# Fitting a nanobody to a helix and strand of alkaline shock protein 23

A site that spans a helix and the edge of a strand poses a mixed chemical problem. Nonpolar side chains need cover, while charged groups and exposed backbone need polar partners to replace the water they lose. Alkaline shock protein 23, from Staphylococcaceae, presented such a surface to a series of nanobody variants.

Target sequence: MAKSIEHFNPNLGNVEIVPEVISVIASIAVSEVKGVEGVFPDFKNSTLDRLGRKNLTKGIKILTEDNEIIIHVYCALNHTVKVSETALKVQKSIHSALNTMLALTPKQINIHITHIEMAKK

Starting nanobody: EVQLVESGGGLVKPGGSLRLSCAASGFTFSGFNMAWFRQAPGKEREFVSKIGVLGTIHYADSVKGRFTISRDNAKNSLYLQMNSLRAEDTAVYYCARRDLVNGWWKYIWGQGTLVTVSS

Predicted complex (target, then binder):
């Protein structure tokens, strides 16, 4: 259920990070990348979502297994940005945020581009 | 209730400076991406600048190098320092909080503060 934090103070007990915290931090990191216009928690074919952890907040799915973290991001991009470059910026933003705030390194950060926004906002 | 109250607008000559402030209340200010937009007479509202929760900053090309966005989470305040003002900067400036609405990022707006750049 919860992920044990790699960096901890054993003299004070254990520290565990629930997937919801990871998804919130990842969502914040995604939201700061230029050219990302939205995140979609739409769970079409949502059987996996029902069986997974409660971590679908803001288009982010977190899978945890044996201290490994796999992140899935479902997002919309502005039509004016290069998809591959923007996806890499999303990955780097999430990686940096989790490392800085939680001392966590995800195993994978998978970016799913679900929409292209054509209108300027 | 969420409130965004802008201040600091006024009349200024070309080349001058103004500092806009936005006082935020009714929500956890530090948890939201914040932005400035502006609307000139007869035009659509346009993006000026934004600042994220993690401190990431973006500017519209038309203001880059002249405007500086900042936030003070302890004072629940958003700022826009505007230097080297030009006539085309004349507009109502809006403080905005970015929300997630049905998957899309949308903005909640303040009332605006008028900036007039004129000789």
């Amino acid at each position: 259920m919860a992920k044990s934090i790699e960096h901890f103070n054993p003299n004070l007990g254990n520290v565990e990070i629930v997937p919801e915290v990871i998804s919130v931090i990842a969502s914040i990191a995604v939201s700061e990348v230029k050219g990302v216009e939205g995140v979609f928690p739409d769970f079409k074919n949502s059987t996996l979502d029902r069986l997974g952890r409660k971590n679908l907040t803001k288009g982010i799915k977190i899978l945890t297994e044996d201290n490994e973290i796999i992140i899935h991001v479902y997002c919309a991009l502005n039509h004016t940005v290069k998809v591959s470059e923007t996806a890499l910026k999303v990955q780097k933003s999430i990686h940096s945020a989790l490392n800085t705030m939680l001392a966590l390194t995800p195993k994978q950060i998978n970016i799913h581009i679900t929409h292209i926004e054509m209108a300027k906002k | 209730e969420v409130q965004l109250v802008e201040s600091g607008g006024g009349l200024v000559k070309p080349g001058g400076s103004l500092r806009l402030s936005c006082a935020a209340s009714g929500f956890t200010f530090s948890g939201f991406n914040m932005a400035w937009f502006r609307q000139a007479p007869g035009k659509e509202r346009e993006f000026v600048s934004k600042i994220g929760v993690l401190g990431t900053i973006h500017y519209a090309d038309s203001v880059k190098g002249r405007f500086t966005i900042s936030r003070d989470n302890a004072k629940n305040s958003l700022y826009l320092q505007m230097n080297s003002l030009r006539a085309e900067d004349t507009a109502v400036y809006y403080c905005a909080r970015r929300d997630l609405v049905n998957g899309w990022w949308k903005y909640i707006w303040g009332q605006g503060t008028l900036v007039t750049v004129s000789s």

All structures and binding effects were computed predictions, not measurements. Residues are numbered sequentially along each chain, without an antibody numbering scheme.

In the starting model, the binder's CDR1 and CDR2 loops met the target helix bearing Ile28, Ser31 and Glu32, while CDR3 lay along the target strand from Glu37 to Val39. Each round edited the binder and was compared with the reference, the best design up to that point.

## Round 1: histidine 58 to tryptophan, tryptophan 105 to valine

The predicted effect was negative. Binder His58 had rested against target Lys34, and binder Trp105 had covered target Val30, Ser31 and Val36 through Val39. The variant could not be placed reliably and was set aside. Valine may have been too small for that patch, although the added bulk at 58 could also have mattered.

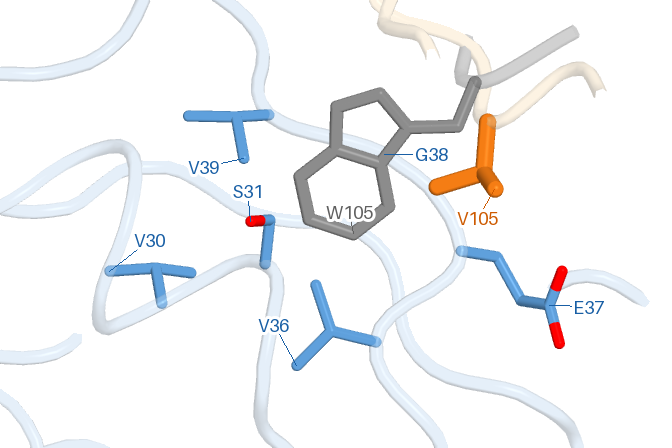
Tryptophan 105 to valine, with the old side chain in gray, the new in orange and target residues, including Ser31 and Val36 through Val39, in blue. In every panel, a dashed line is a polar contact in that particular model; a bond that most other predictions lack is treated as absent in the text.

## Round 2: arginine 98 to glutamine, glycine 103 to serine

This pair had a positive predicted effect and entered the reference. Binder Ser103 kept glycine's backbone pairing with target Val39, added a hydrogen bond to that backbone and touched target Phe40. Binder Gln98 lost arginine's hydrogen bond to the target Ser31 backbone, but binder Lys50 gained one. Binder Trp104 lost contact with target His115.

A small hydroxyl side chain plausibly suited the strand edge, but neither edit was tested alone.

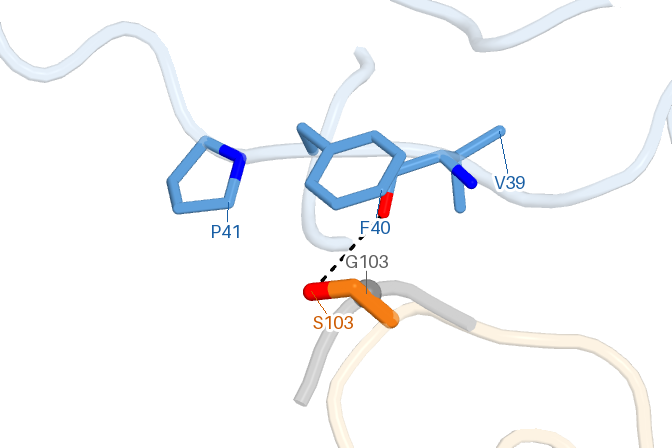
Glycine 103 to serine, beside target Val39, Phe40 and Pro41.

## Round 3: glycine 52 to asparagine, tryptophan 105 to asparagine

The predicted effect was strongly negative. Binder Gly52 had only grazed target Glu32, whereas binder Trp105 had spanned target Ser31 and the strand. No dependable complex emerged. Asparagine may have offered too little nonpolar surface at 105, or crowded the loop at 52.

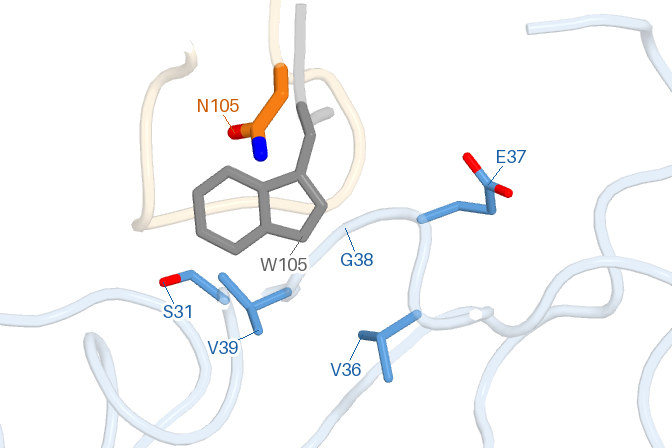
Tryptophan 105 to asparagine, overlaid on the reference pose near target Ser31 and Val36 through Val39.

## Round 4: threonine 56 to leucine, tryptophan 105 to valine

These edits were strongly negative in the prediction. Binder Thr56 had hydrogen-bonded to target Glu32, which a leucine side chain cannot do, and valine again removed the ring lying against the target strand. Either loss could have contributed, but the model was too uncertain to show new contacts.

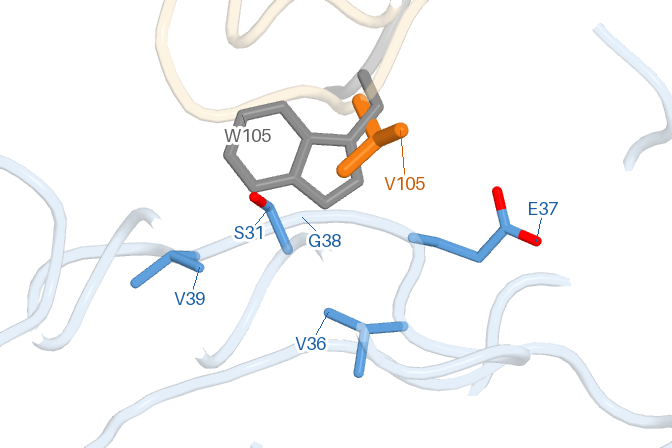
Tryptophan 105 to valine, with target Ser31 and Val36 through Val39.

## Round 5: asparagine 33 to serine, lysine 50 to asparagine

A large negative effect was predicted. Binder Asn33 and Lys50 had both hydrogen-bonded to target Ser31, the lysine to its backbone. The replacements were polar but shorter and perhaps could not reach, though the variant's placement was unresolved.

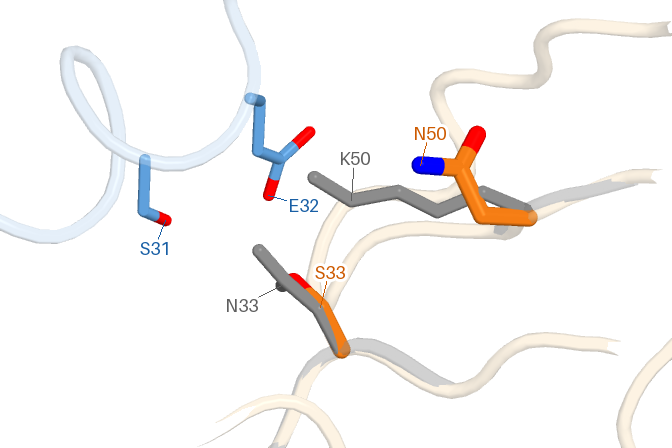
Asparagine 33 to serine and lysine 50 to asparagine, overlaid on the reference pose by target Ser31 and Glu32.

## Round 6: valine 53 to lysine, serine 103 to phenylalanine

The computed effect was sharply negative, leaving no trustworthy arrangement. Binder Val53 had leaned on target Ile28, a nonpolar neighbor poorly matched to a charge. Phenylalanine removed the hydroxyl of binder Ser103 and may have crowded its backbone pairing with target Val39.

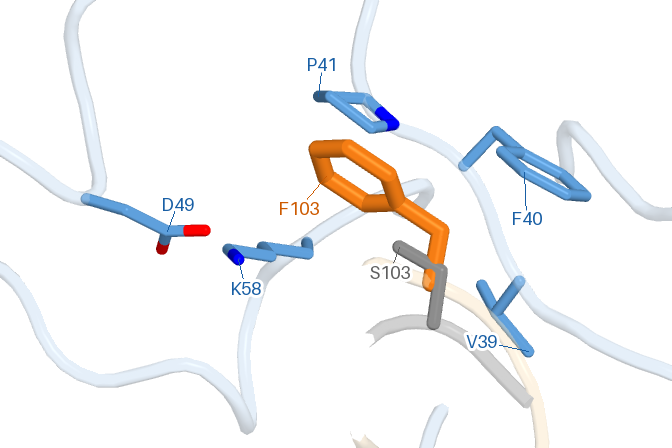
Serine 103 to phenylalanine, among target Val39, Phe40, Pro41, Asp49 and Lys58.

## Round 7: leucine 54 to isoleucine, tyrosine 107 to phenylalanine

The predicted effect was strongly negative. Binder Leu54 had nestled against target Ile28, Ala29 and Glu32, while binder Tyr107 had made no steady target contact. The variant gave no reliable complex. Branching nearer the backbone may have spoiled the fit at 54, but the contacts did not explain so large a loss from such conservative edits.

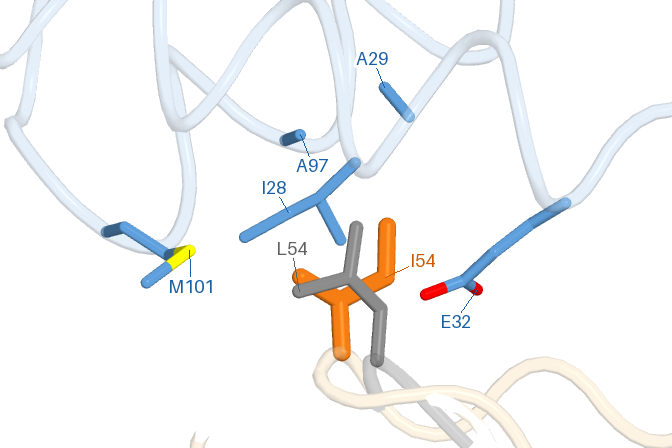
Leucine 54 to isoleucine, near target Ile28, Ala29, Glu32 and Met101.

## Round 8: histidine 58 to tyrosine, tryptophan 105 to tyrosine

The prediction showed a large positive effect, and both tyrosines were carried forward. Binder Tyr58 kept histidine's hydrogen bond to the target Glu32 backbone and its contact with target Lys34, and also reached target Val33. Binder Tyr105 preserved tryptophan's packing and backbone pairing with target Glu37, adding target Val36. Elsewhere, binder Gln98 gained a hydrogen bond to the target Ser31 backbone, and binder Thr56 lost its backbone hydrogen bond to target Glu32.

Tyrosine combines a flat packing surface with a polar tip, which may have suited this mixed site. The gain could not be divided between the edits.

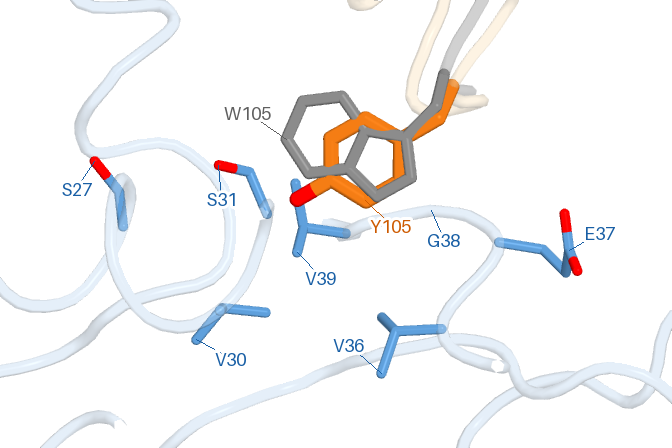
Tryptophan 105 to tyrosine, with target Ser27, Val30, Ser31 and Val36 through Val39.

## Round 9: phenylalanine 32 to tyrosine, threonine 56 to arginine

The predicted effect was positive, and this variant became the reference. Where binder Thr56 had hydrogen-bonded to target Glu32, Arg56 formed a salt bridge, kept the packing and reached target Ser93, hydrogen-bonding to its side chain and backbone. Binder Leu54 gained contact with target Met101. Binder Asn33 lost its bond to the target Ser31 backbone, and binder Tyr58 left target Lys34.

Arginine's length and charge offered a likely explanation. Binder position 32 made no steady target contact before or after, although an indirect contribution remained possible.

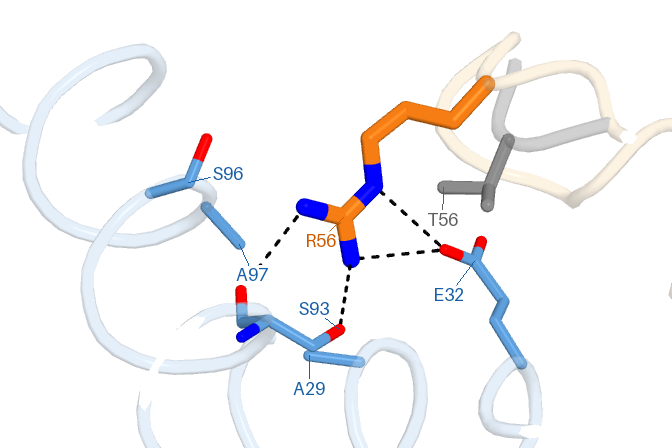
Threonine 56 to arginine, near target Glu32, Ser93, Ser96 and Ala97.

## Round 10: lysine 50 to asparagine, valine 53 to tyrosine

Together these had a strongly negative predicted effect, and the binder's position became uncertain. Shortening binder Lys50 may have broken its bond to the target Ser31 backbone, as suspected in round 5. Tyrosine may also have fitted target Ile28 less well than binder Val53 had.

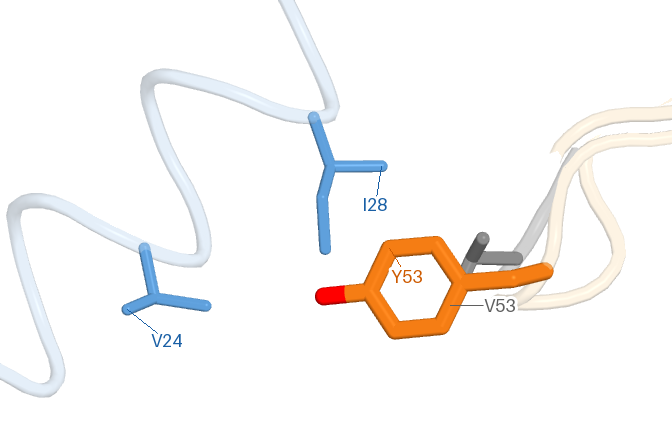
Valine 53 to tyrosine, overlaid on the reference pose beside target Val24 and Ile28.

## Round 11: arginine 56 to tryptophan, tyrosine 58 to arginine

The modelled effect was strongly negative. Binder Trp56 still touched target Glu32, but lacked the salt bridge and the bonds to target Ser93. Binder Arg58 gave up tyrosine's hydrogen bond and packing with target Glu32 and lay against target Lys34, a like charge. A positive charge at 58 apparently could not stand in for one at 56.

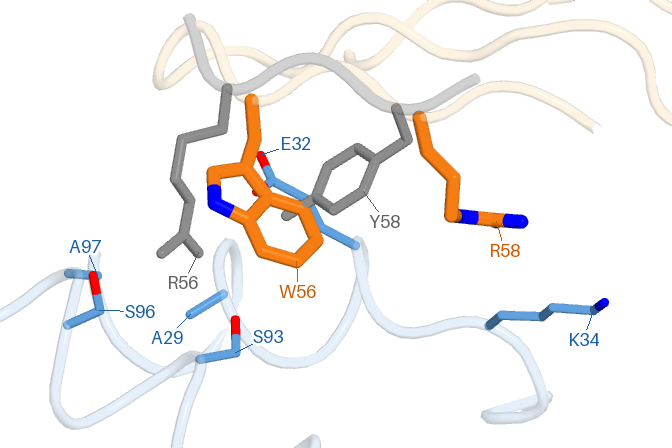
Arginine 56 to tryptophan and tyrosine 58 to arginine, with target Glu32, Lys34 and Ser93.

## Round 12: arginine 56 to valine, tyrosine 105 to tryptophan

A large negative effect was computed. Binder Val56 retained only packing against target Glu32. Binder Trp105 touched the same target residues as tyrosine, although binder Gln98 lost its bond to the target Ser31 backbone. Lost polar contacts therefore seemed a likelier cause than lost cover of the strand.

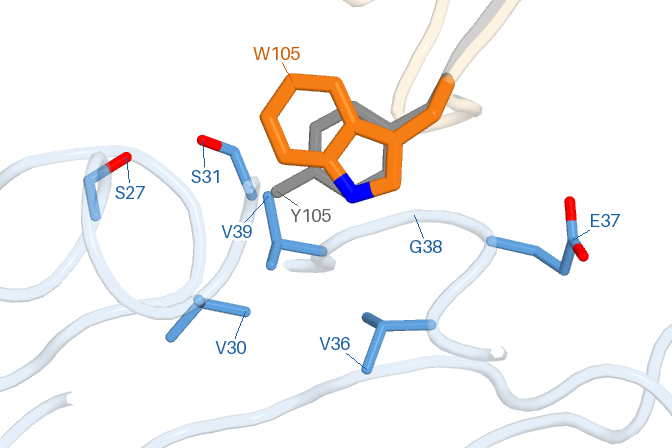
Tyrosine 105 to tryptophan, beside target Ser31 and Val36 through Val39.

## Round 13: asparagine 33 to aspartate, leucine 100 to phenylalanine

The predicted effect was heavily negative, with no credible complex to inspect. Binder Asn33 had hydrogen-bonded to target Ser31, and aspartate would remove a donor and bring negative charge near target Glu32. Binder Leu100 had touched target Val39, where a rigid ring may not have fitted.

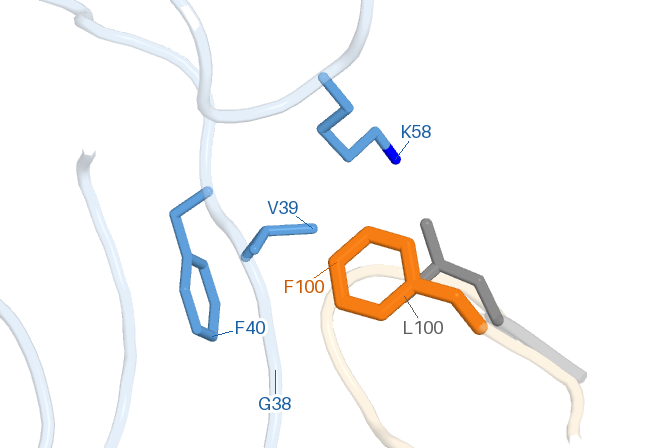
Leucine 100 to phenylalanine, overlaid on the reference pose near target Gly38, Val39, Phe40 and Lys58.

## Round 14: arginine 56 to threonine, tyrosine 105 to phenylalanine

This variant's predicted effect was strongly negative. Binder Thr56 hydrogen-bonded to target Glu32 but lacked the salt bridge and the reach to target Ser93, while binder Phe105 kept tyrosine's contacts. Binder Tyr58 gained target Val33 and Lys34, but binder Leu54 lost target Met101, and binder Gln98 lost its bond to target Ser31.

That bond had appeared with Tyr105 and vanished with both aromatic replacements, hinting that the hydroxyl helped organize its neighbors. Each comparison included another edit, however.

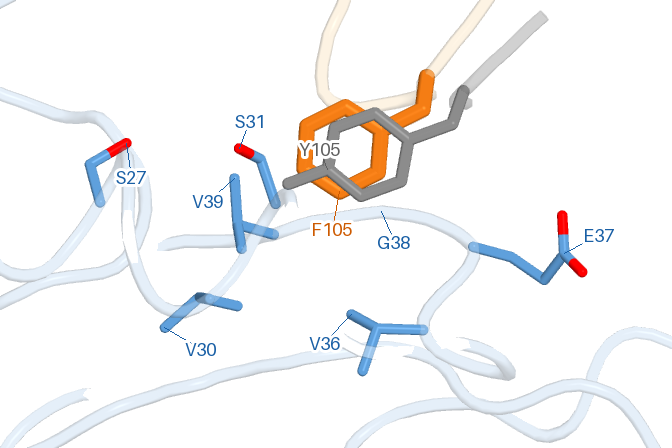
Tyrosine 105 to phenylalanine, with target Ser27, Ser31 and Val36 through Val39.

## Round 15: leucine 54 to valine, leucine 100 to aspartate

The prediction was sharply negative and yielded no settled placement. Binder Leu54 had spanned target Ile28 and Met101, perhaps beyond valine's reach. Replacing binder Leu100 with aspartate would put a charge against nonpolar target Val39, probably at a cost in lost hydration.

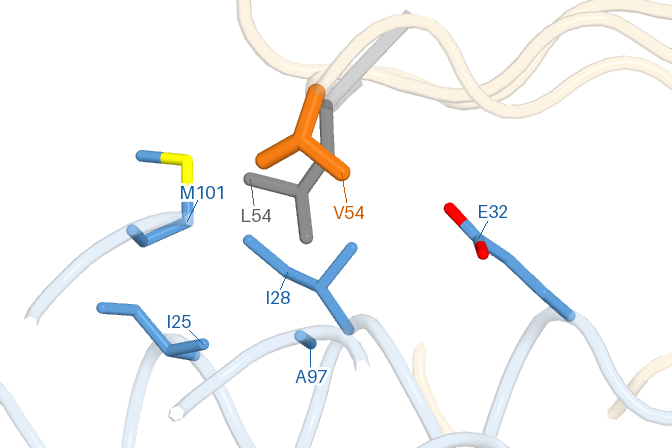
Leucine 54 to valine, overlaid on the reference pose by target Ile25, Ile28 and Met101.

## Round 16: asparagine 33 to phenylalanine, tyrosine 58 to aspartate

A strongly negative effect was predicted. Phenylalanine could not reproduce binder Asn33's side-chain hydrogen bond to target Ser31. Aspartate might have repelled target Glu32, with which binder Tyr58 had packed and hydrogen-bonded. The modelled complex was too doubtful to check either idea.

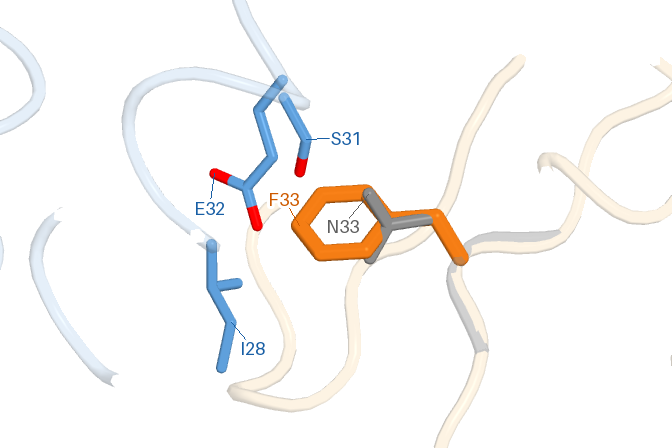
Asparagine 33 to phenylalanine, overlaid on the reference pose near target Ile28, Ser31 and Glu32.

## Round 17: valine 53 to tryptophan, arginine 56 to asparagine

The predicted effect was negative by a wide margin. Binder Trp53 kept contact with target Ile28, reached target Met101 and hydrogen-bonded through its backbone to target Glu32. Binder Trp104 regained target His115. Binder Asn56 hydrogen-bonded to target Glu32, but the salt bridge and the bonds to target Ser93 were gone. The added packing apparently did not compensate.

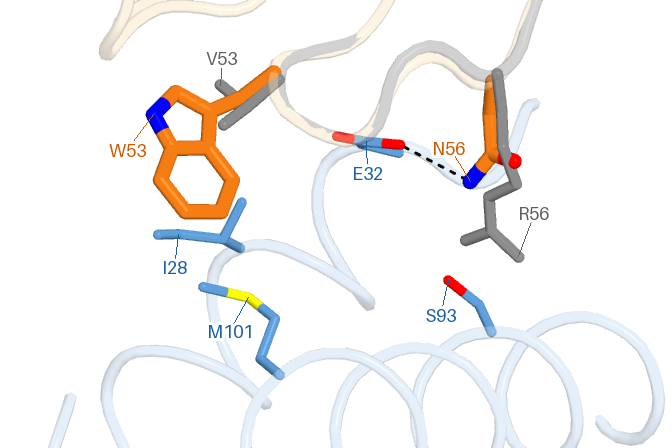
Valine 53 to tryptophan and arginine 56 to asparagine, with the old binder overlaid on the new pose near target Ile28, Glu32, Ser93 and Met101.

## What this target wants from a binder

The best design was that of round 9, with Tyr32, Arg56, Tyr58, Gln98, Ser103 and Tyr105. Its interface was confidently modelled, and the predicted effect relative to the start was strongly positive.

Final nanobody: EVQLVESGGGLVKPGGSLRLSCAASGFTFSGYNMAWFRQAPGKEREFVSKIGVLGRIYYADSVKGRFTISRDNAKNSLYLQMNSLRAEDTAVYYCARQDLVNSWYKYIWGQGTLVTVSS

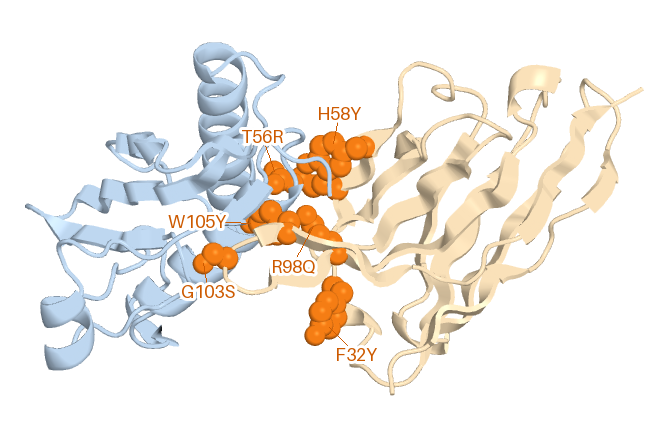
The final complex, with the target in pale blue, the binder in pale orange and side chains that differ from the start as orange spheres.

Because edits came in pairs, preferences at single positions remained inferences. Around the target helix, the predictions favored a long cation at binder 56, linking target Glu32 and Ser93, with binder Tyr58 also engaging that glutamate. They favored hydrogen-bond donors at binder 33, 50 and 98 around target Ser31, and aliphatic binder Val53 and Leu54 over the target's Ile28 and Met101 patch.

Along the target strand, they favored backbone pairing from a small polar residue at binder 103 and an aromatic one, preferably tyrosine, at binder 105. Binder Leu100 covered target Val39, and binder Trp104, which was never varied, lay against target Glu37, Phe40, Ala76 and Glu117.

The predictions disfavored binder variants that replaced Arg56, removed the ring at 105, shortened Lys50, replaced Asn33 or reshaped Leu54. They also disfavored those with aspartate at 33, 58 or 100, or added bulk at 53, 100 or 103.